# Minibinder variants against a bacterial peptide-methionine (R)-S-oxide reductase

Target, peptide-methionine (R)-S-oxide reductase: MRKINAVLIATSLLALFACQNISGQSAQPKGPKGKPVAEWKKQLTPDEYYIMVEKGTEPPFHNAYYNNHQKGVYVSAATGEVLFSSDSKFDSGTGWPSFTKPVDKSKVLLVRDADGERTEVVEKSTGLHLGHVFDDGPADQGGKRYCMNSGALKFIKK

Starting minibinder: MELSEFIKLNDEEKLKFIKGYLQDAIEEYRNFLKTKAGKEDPDAREKMDRANFGMKEWAYDFISKIKNKELREEAREKYREFLEVIEQ

The two are predicted to dock like this:
């Protein structure tokens, strides 16, 4: 814990520094379904825009799906593409919906944050922010925890 | 507070909010460690650690949205205090 703390503190400062340098470049269109920021602002709700375009993070334990145990799929709020399934969802205890894997890895892009500490999960077709992936997931299911913002997703009950 | 209300805060309001949030989180953790569950229940401790990880990750991102450099650094000082407490 102590060595992780020192690394996290140092990289958090670098990440904040890098985020300042990158913030002027956020929300660029990417992929075949990418759009200019102004078009996303018209299409997305204010909450979706904050999360998916501005890369904001919704509060833990105060979001739609952190405690959703229903069977179904989670689609992109922007495109309707199926991204995650309840079959891979688990309770991480961190306050956000967490999955061991996407339904189809080709629909997401993993982008290392500028600070080198975290790995962003991006919808590949749009370039929009979804959340982050961590290596502290269930070991018997591949060790990954895809930590998604509920506001980047819509749940479709099976 | 709804997410749409958070995004309307100016930098001074964000700083006040995050300092209070992190101070409350510090106090809750210290109080937890004094309980029977905090002292003797490994499952309760693991659950608390995962919740603290979530609060840590959210606070990191929230502070990055404070545009004013001096106010952001003041928020970072409180964040470092929070990290020191939960990682003991």

Every structure and binding outcome described here was computed, and none was measured.

## S4H

The predicted effect of S4H was neutral for binding, so the starting design remained the reference for comparison. Binder S4, in helix 1, made a hydrogen bond through its backbone to target D47, and histidine kept it despite a shift in pose. A backbone bond needs no particular side chain, which may explain the tolerance.

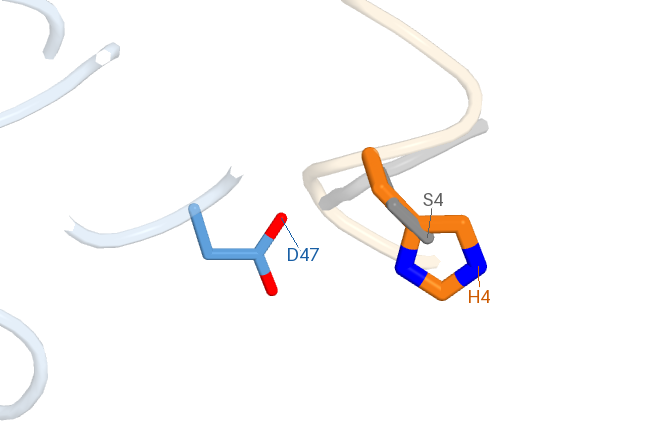
S4H beside target D47, with the old side chain in gray, the new one in orange and target residues in blue. Throughout, dashed lines are the polar contacts of just the one model drawn; some don't hold up in repeat predictions, and the text doesn't count them.

## G54H

G54H sharply reduced predicted target engagement relative to the reference and was dropped. The glycine, in helix 4, lay just within reach of target P60, T94 and W96. With histidine there, the binder could not be placed reliably on the target. Glycine has no side chain, and there was probably no room for a ring.

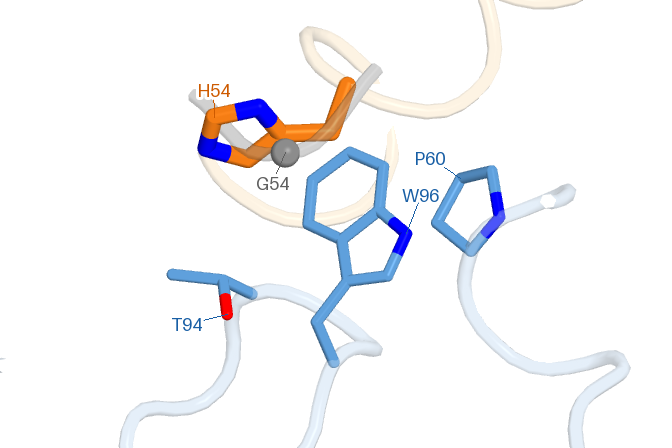
G54H with target P60, T94 and W96.

## R76F

R76F was a probable wash for predicted binding and was not kept. In helix 5, the arginine rested against target L13 and L16. Phenylalanine might have suited those leucines, but the pose moved and it found no lasting contact, suggesting that this patch contributed little.

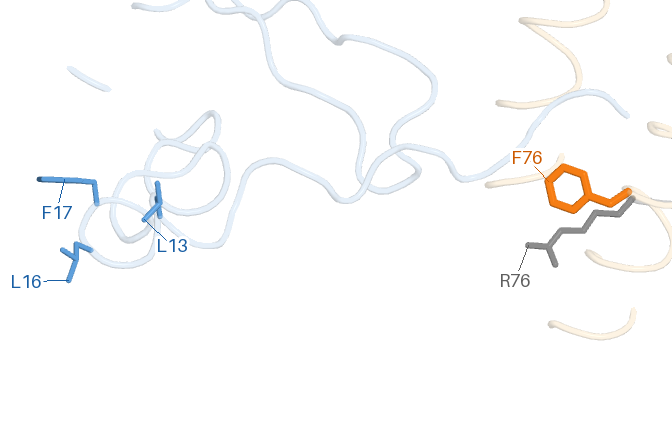
R76F with target L13, L16 and F17.

## R72L

With R72L, the binder likely ranked alongside the reference in predicted binding, and the reference stood. Binder R72, also in helix 5, lay against target Q20 and hydrogen-bonded to it. Leucine cannot form that bond and had no consistent partner in the shifted pose, so the bond appeared dispensable.

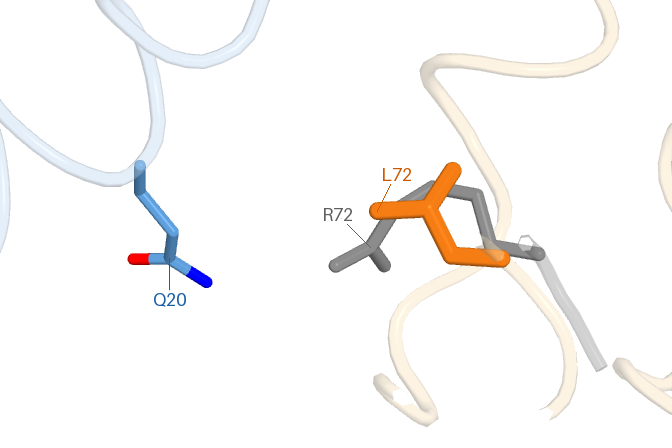
R72L with target Q20.

## A51K

Modelled in complex with the target, the A51K mutant was seemingly a stronger binder, and it became the reference. Both side chains at this helix 4 position touched target F61, although the pose changed. Lysine's long hydrocarbon stem may have covered the aromatic ring better than alanine's methyl group.

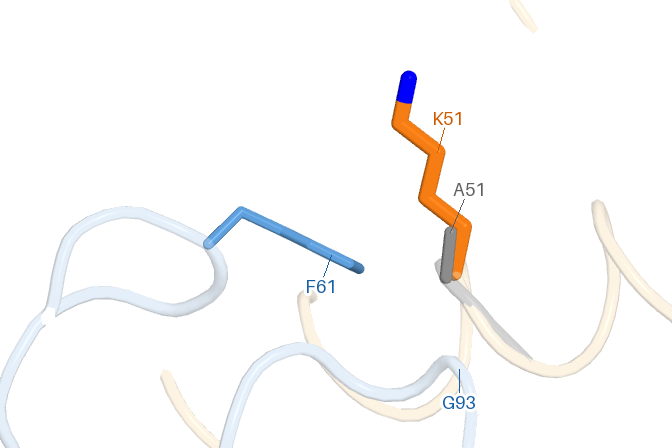
A51K with target F61 and G93.

## S64K

S64K was predicted to be strongly favorable for binding and joined A51K in the reference. The serine, in helix 4, had no stable contact with the target, whereas lysine came close to target R118. Two positive charges would ordinarily repel, so the contacts did not explain the gain.

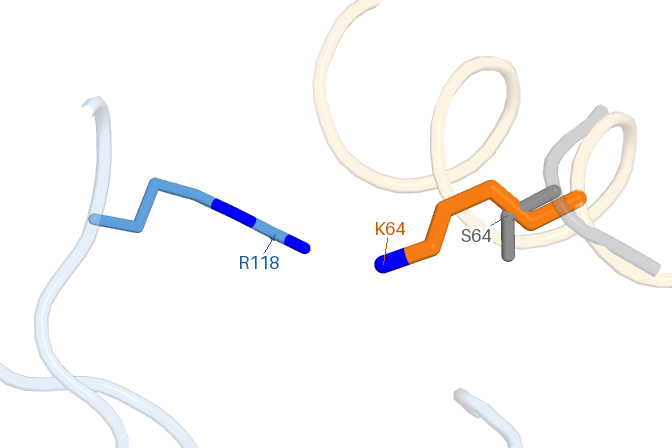
S64K with target R118.

## I7N

After I7N, computed target engagement fell far below that of the reference, and the swap was discarded. In helix 1, isoleucine and asparagine both met target Y50, but a small polar amide was probably a poor substitute for a hydrocarbon against that ring. Binder E2 also lost its hydrogen bond and packing with target H62 and came near the like-charged target D47.

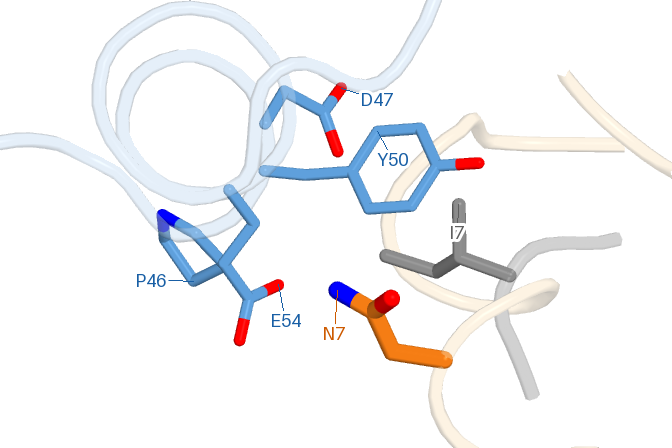
I7N with target P46, D47, Y50 and E54.

## E57L

E57L was a probable impairment to modelled binding and was left out. The glutamate, in helix 4, lay against target W96 and formed a salt bridge with target R118. Leucine kept the W96 contact and added target F134, which apparently did not make up for the missing charge pair. Elsewhere, binder E2 parted from target H62, and binder F53 from target T94.

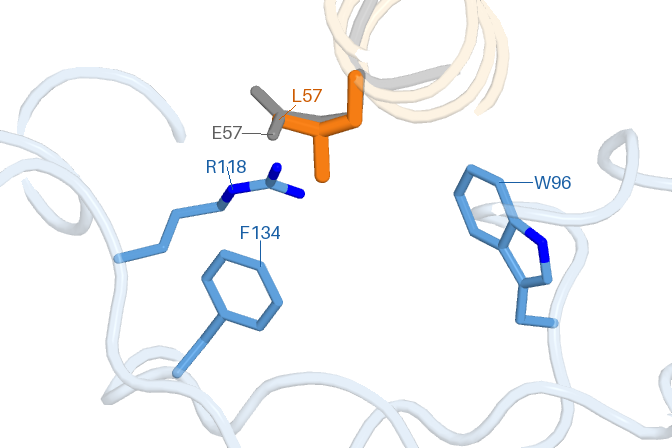
E57L with target W96, R118 and F134, the old binder overlaid on the new pose.

## K65W

With K65W, the binder ranked far below the reference in predicted binding, so lysine stayed. From helix 4, it had leaned on target Y50 and donated a hydrogen bond to the backbone of target E54. Tryptophan touched target Y50, E54 and G56 but lacked that bond. The lost bond, the rigid bulk of the ring or both may have been responsible.

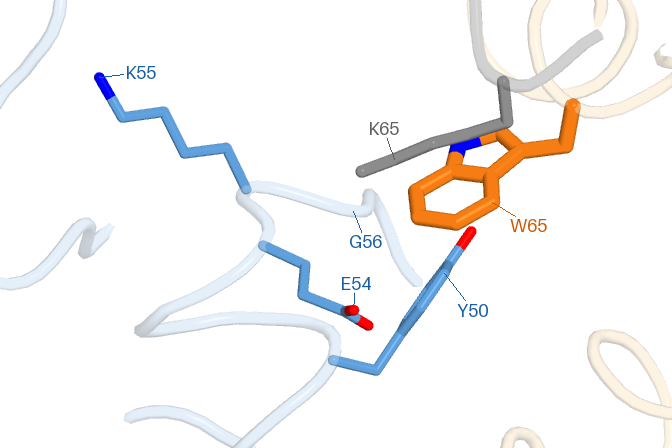
K65W with target Y50, E54, K55 and G56.

## F6Q

In the modelled complex, the F6Q mutant seemed no different as a binder and was not carried forward. The helix 1 phenylalanine sat against target P59, which glutamine only grazed. Binder I7 gained contact with target D47, while binder S4 lost its backbone bond to that residue. The link between binder E2 and target H62 disappeared here too, making it an unlikely sole cause of the I7N and E57L setbacks.

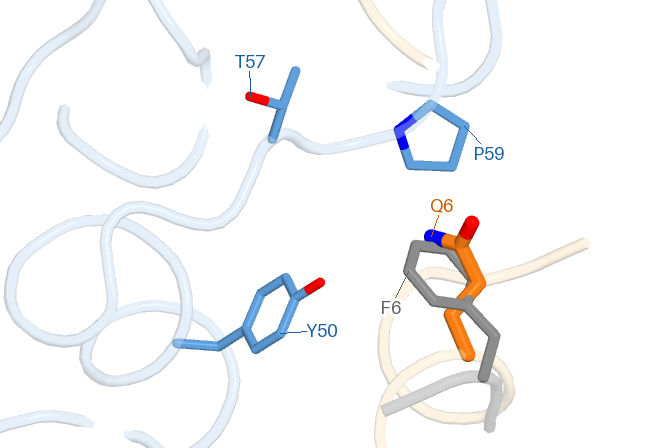
F6Q with target Y50, T57 and P59.

## I7M

The computed effect of I7M was unfavorable for binding, and isoleucine was retained. Methionine still reached target Y50, while binder E2 again let go of target H62. Taken with I7N, this suggested that hydrophobic character limited the damage, but that isoleucine's branched shape fitted the tyrosine better than a flexible chain.

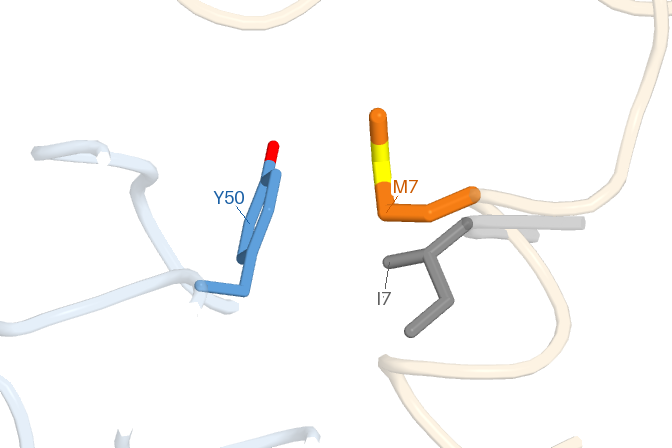
I7M with target Y50, the old binder overlaid on the new pose.

## F53A

F53A reduced predicted target engagement relative to the reference and was set aside. The ring, in helix 4, nestled against target T94 and F134, whereas alanine merely brushed T94. The pose shifted, and binder E57 traded its salt bridge with target R118 for one with target R145. Removing the ring probably cost hydrophobic contact that had helped seat the helix.

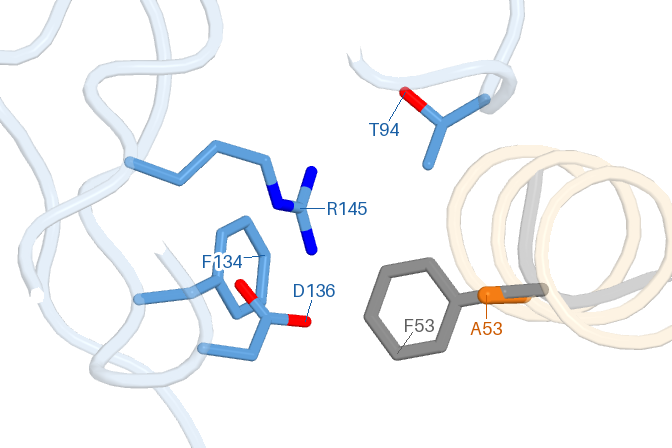
F53A with target T94, F134, D136 and R145.

## W58T

W58T was a probable severe impairment to computed binding and was rejected. The helix 4 tryptophan fitted among target T57, P59, P60 and W96 and hydrogen-bonded to the T57 backbone. With threonine, no dependable binding arrangement emerged. So small a side chain presumably could not replace an indole that supplied both a broad surface and a well-placed donor.

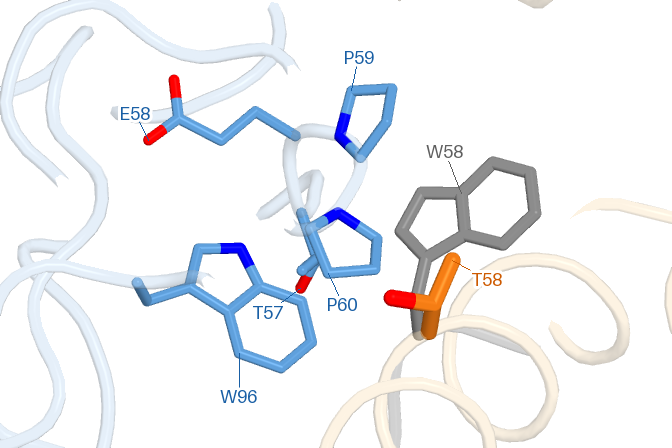
W58T with target T57, E58, P59, P60 and W96.

## Y21M

With Y21M, the binder likely ranked below the reference in modelled binding, and the swap was not adopted. The tyrosine, in helix 2, made only glancing contact with target P60, and methionine made none that persisted. So small a change hardly explained the result, though the ring may also have supported the binder's own fold.

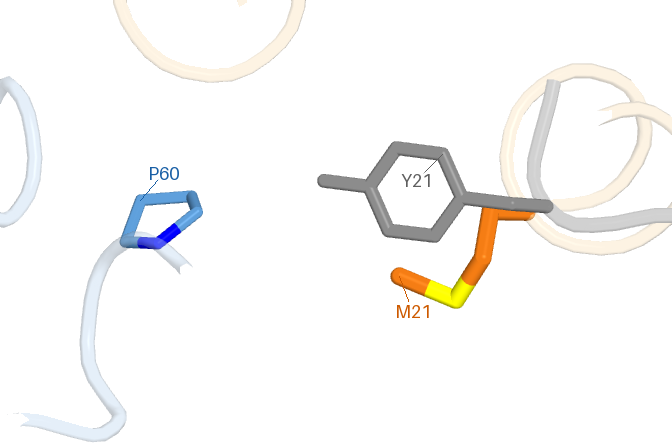
Y21M with target P60.

## F6L

Modelled on the target, the F6L mutant appeared to be a stronger binder and became the reference. Leucine preserved the contact with target P59, and neighboring binder I7 now reached target P46. Binder E2 no longer rested against target H62, and binder S4 lost its backbone bond to target D47. A smaller hydrophobic residue may have let helix 1 settle better while holding the proline contact that glutamine had largely given up.

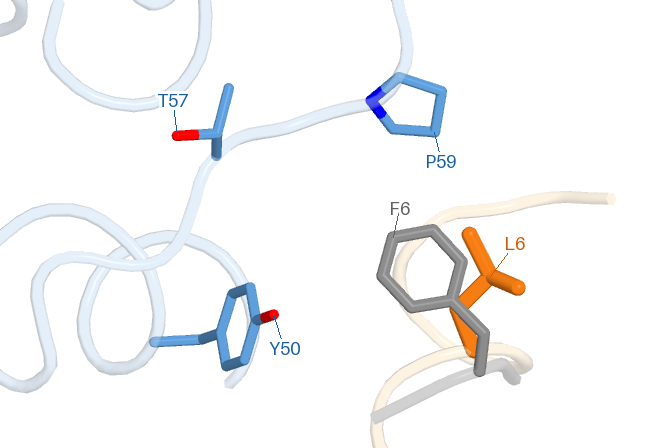
F6L with target Y50, T57 and P59.

## M55A

M55A was predicted to be neutral for binding, leaving the reference unchanged. The helix 4 methionine only skimmed target P60, and alanine had no regular target contact, so there was apparently little to lose.

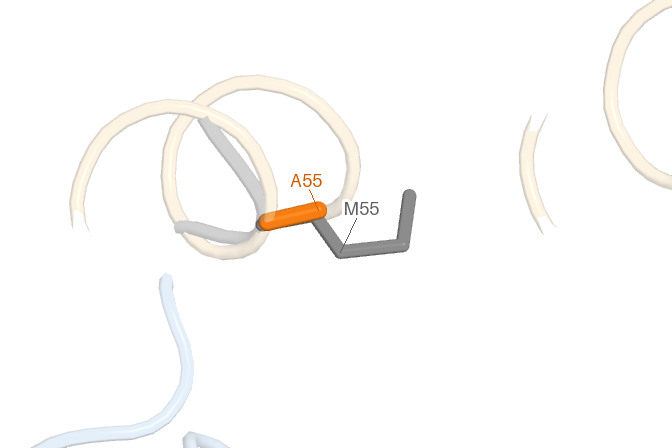
M55A, with no target residue near enough to be drawn.

## A51K, S64K and F6L together

The best design carried these three swaps and ranked far above the start in predicted binding, with a confidently modelled interface.

Final minibinder: MELSELIKLNDEEKLKFIKGYLQDAIEEYRNFLKTKAGKEDPDAREKMDRKNFGMKEWAYDFIKKIKNKELREEAREKYREFLEVIEQ

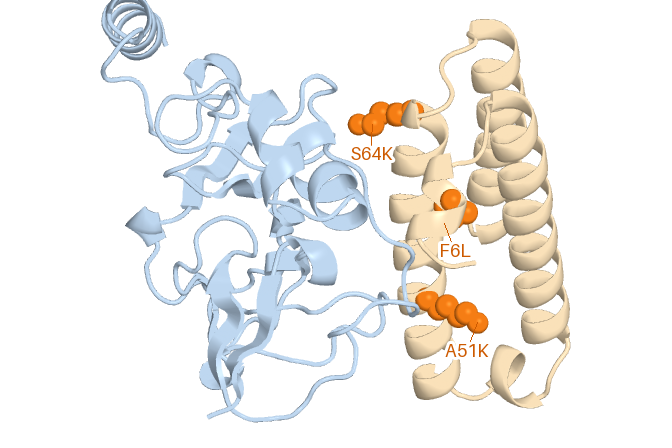
The whole final complex, with the target in pale blue, the binder in pale orange and the side chains changed by F6L, A51K and S64K as orange spheres.

## What the predictions favored

Binder helix 4 carried most of the interface. The predictions favored tryptophan at 58 against target T57, P59, P60 and W96, with glycine at 54 apparently leaving room nearby. They also favored a large hydrophobic ring at 53 against target T94 and F134. Acidic binder E57 and D61 both paired with target R118, although only position 57 was varied. Lysine was preferred at 51 against target F61, at 65 by target Y50 and the E54 backbone, and at 64 for reasons that remained unclear.

In binder helix 1, the predictions favored branched hydrophobic residues: leucine at 6 on target P59, and isoleucine at 7 on target P46 and Y50. Among the unvaried binder residues, L3 lay against a patch including target Y50 and I51, R50 bonded to target D136 and the S92 backbone, and Y60 hydrogen-bonded to target D115.

The swaps tried at binder positions 4, 55, 72 and 76 made little predicted difference. The models argued against adding bulk at 54 or 65, shrinking the aromatic residues at 53 or 58, removing the charge at 57, putting a polar or flexible side chain at 7, and exchanging the tyrosine at 21 for methionine.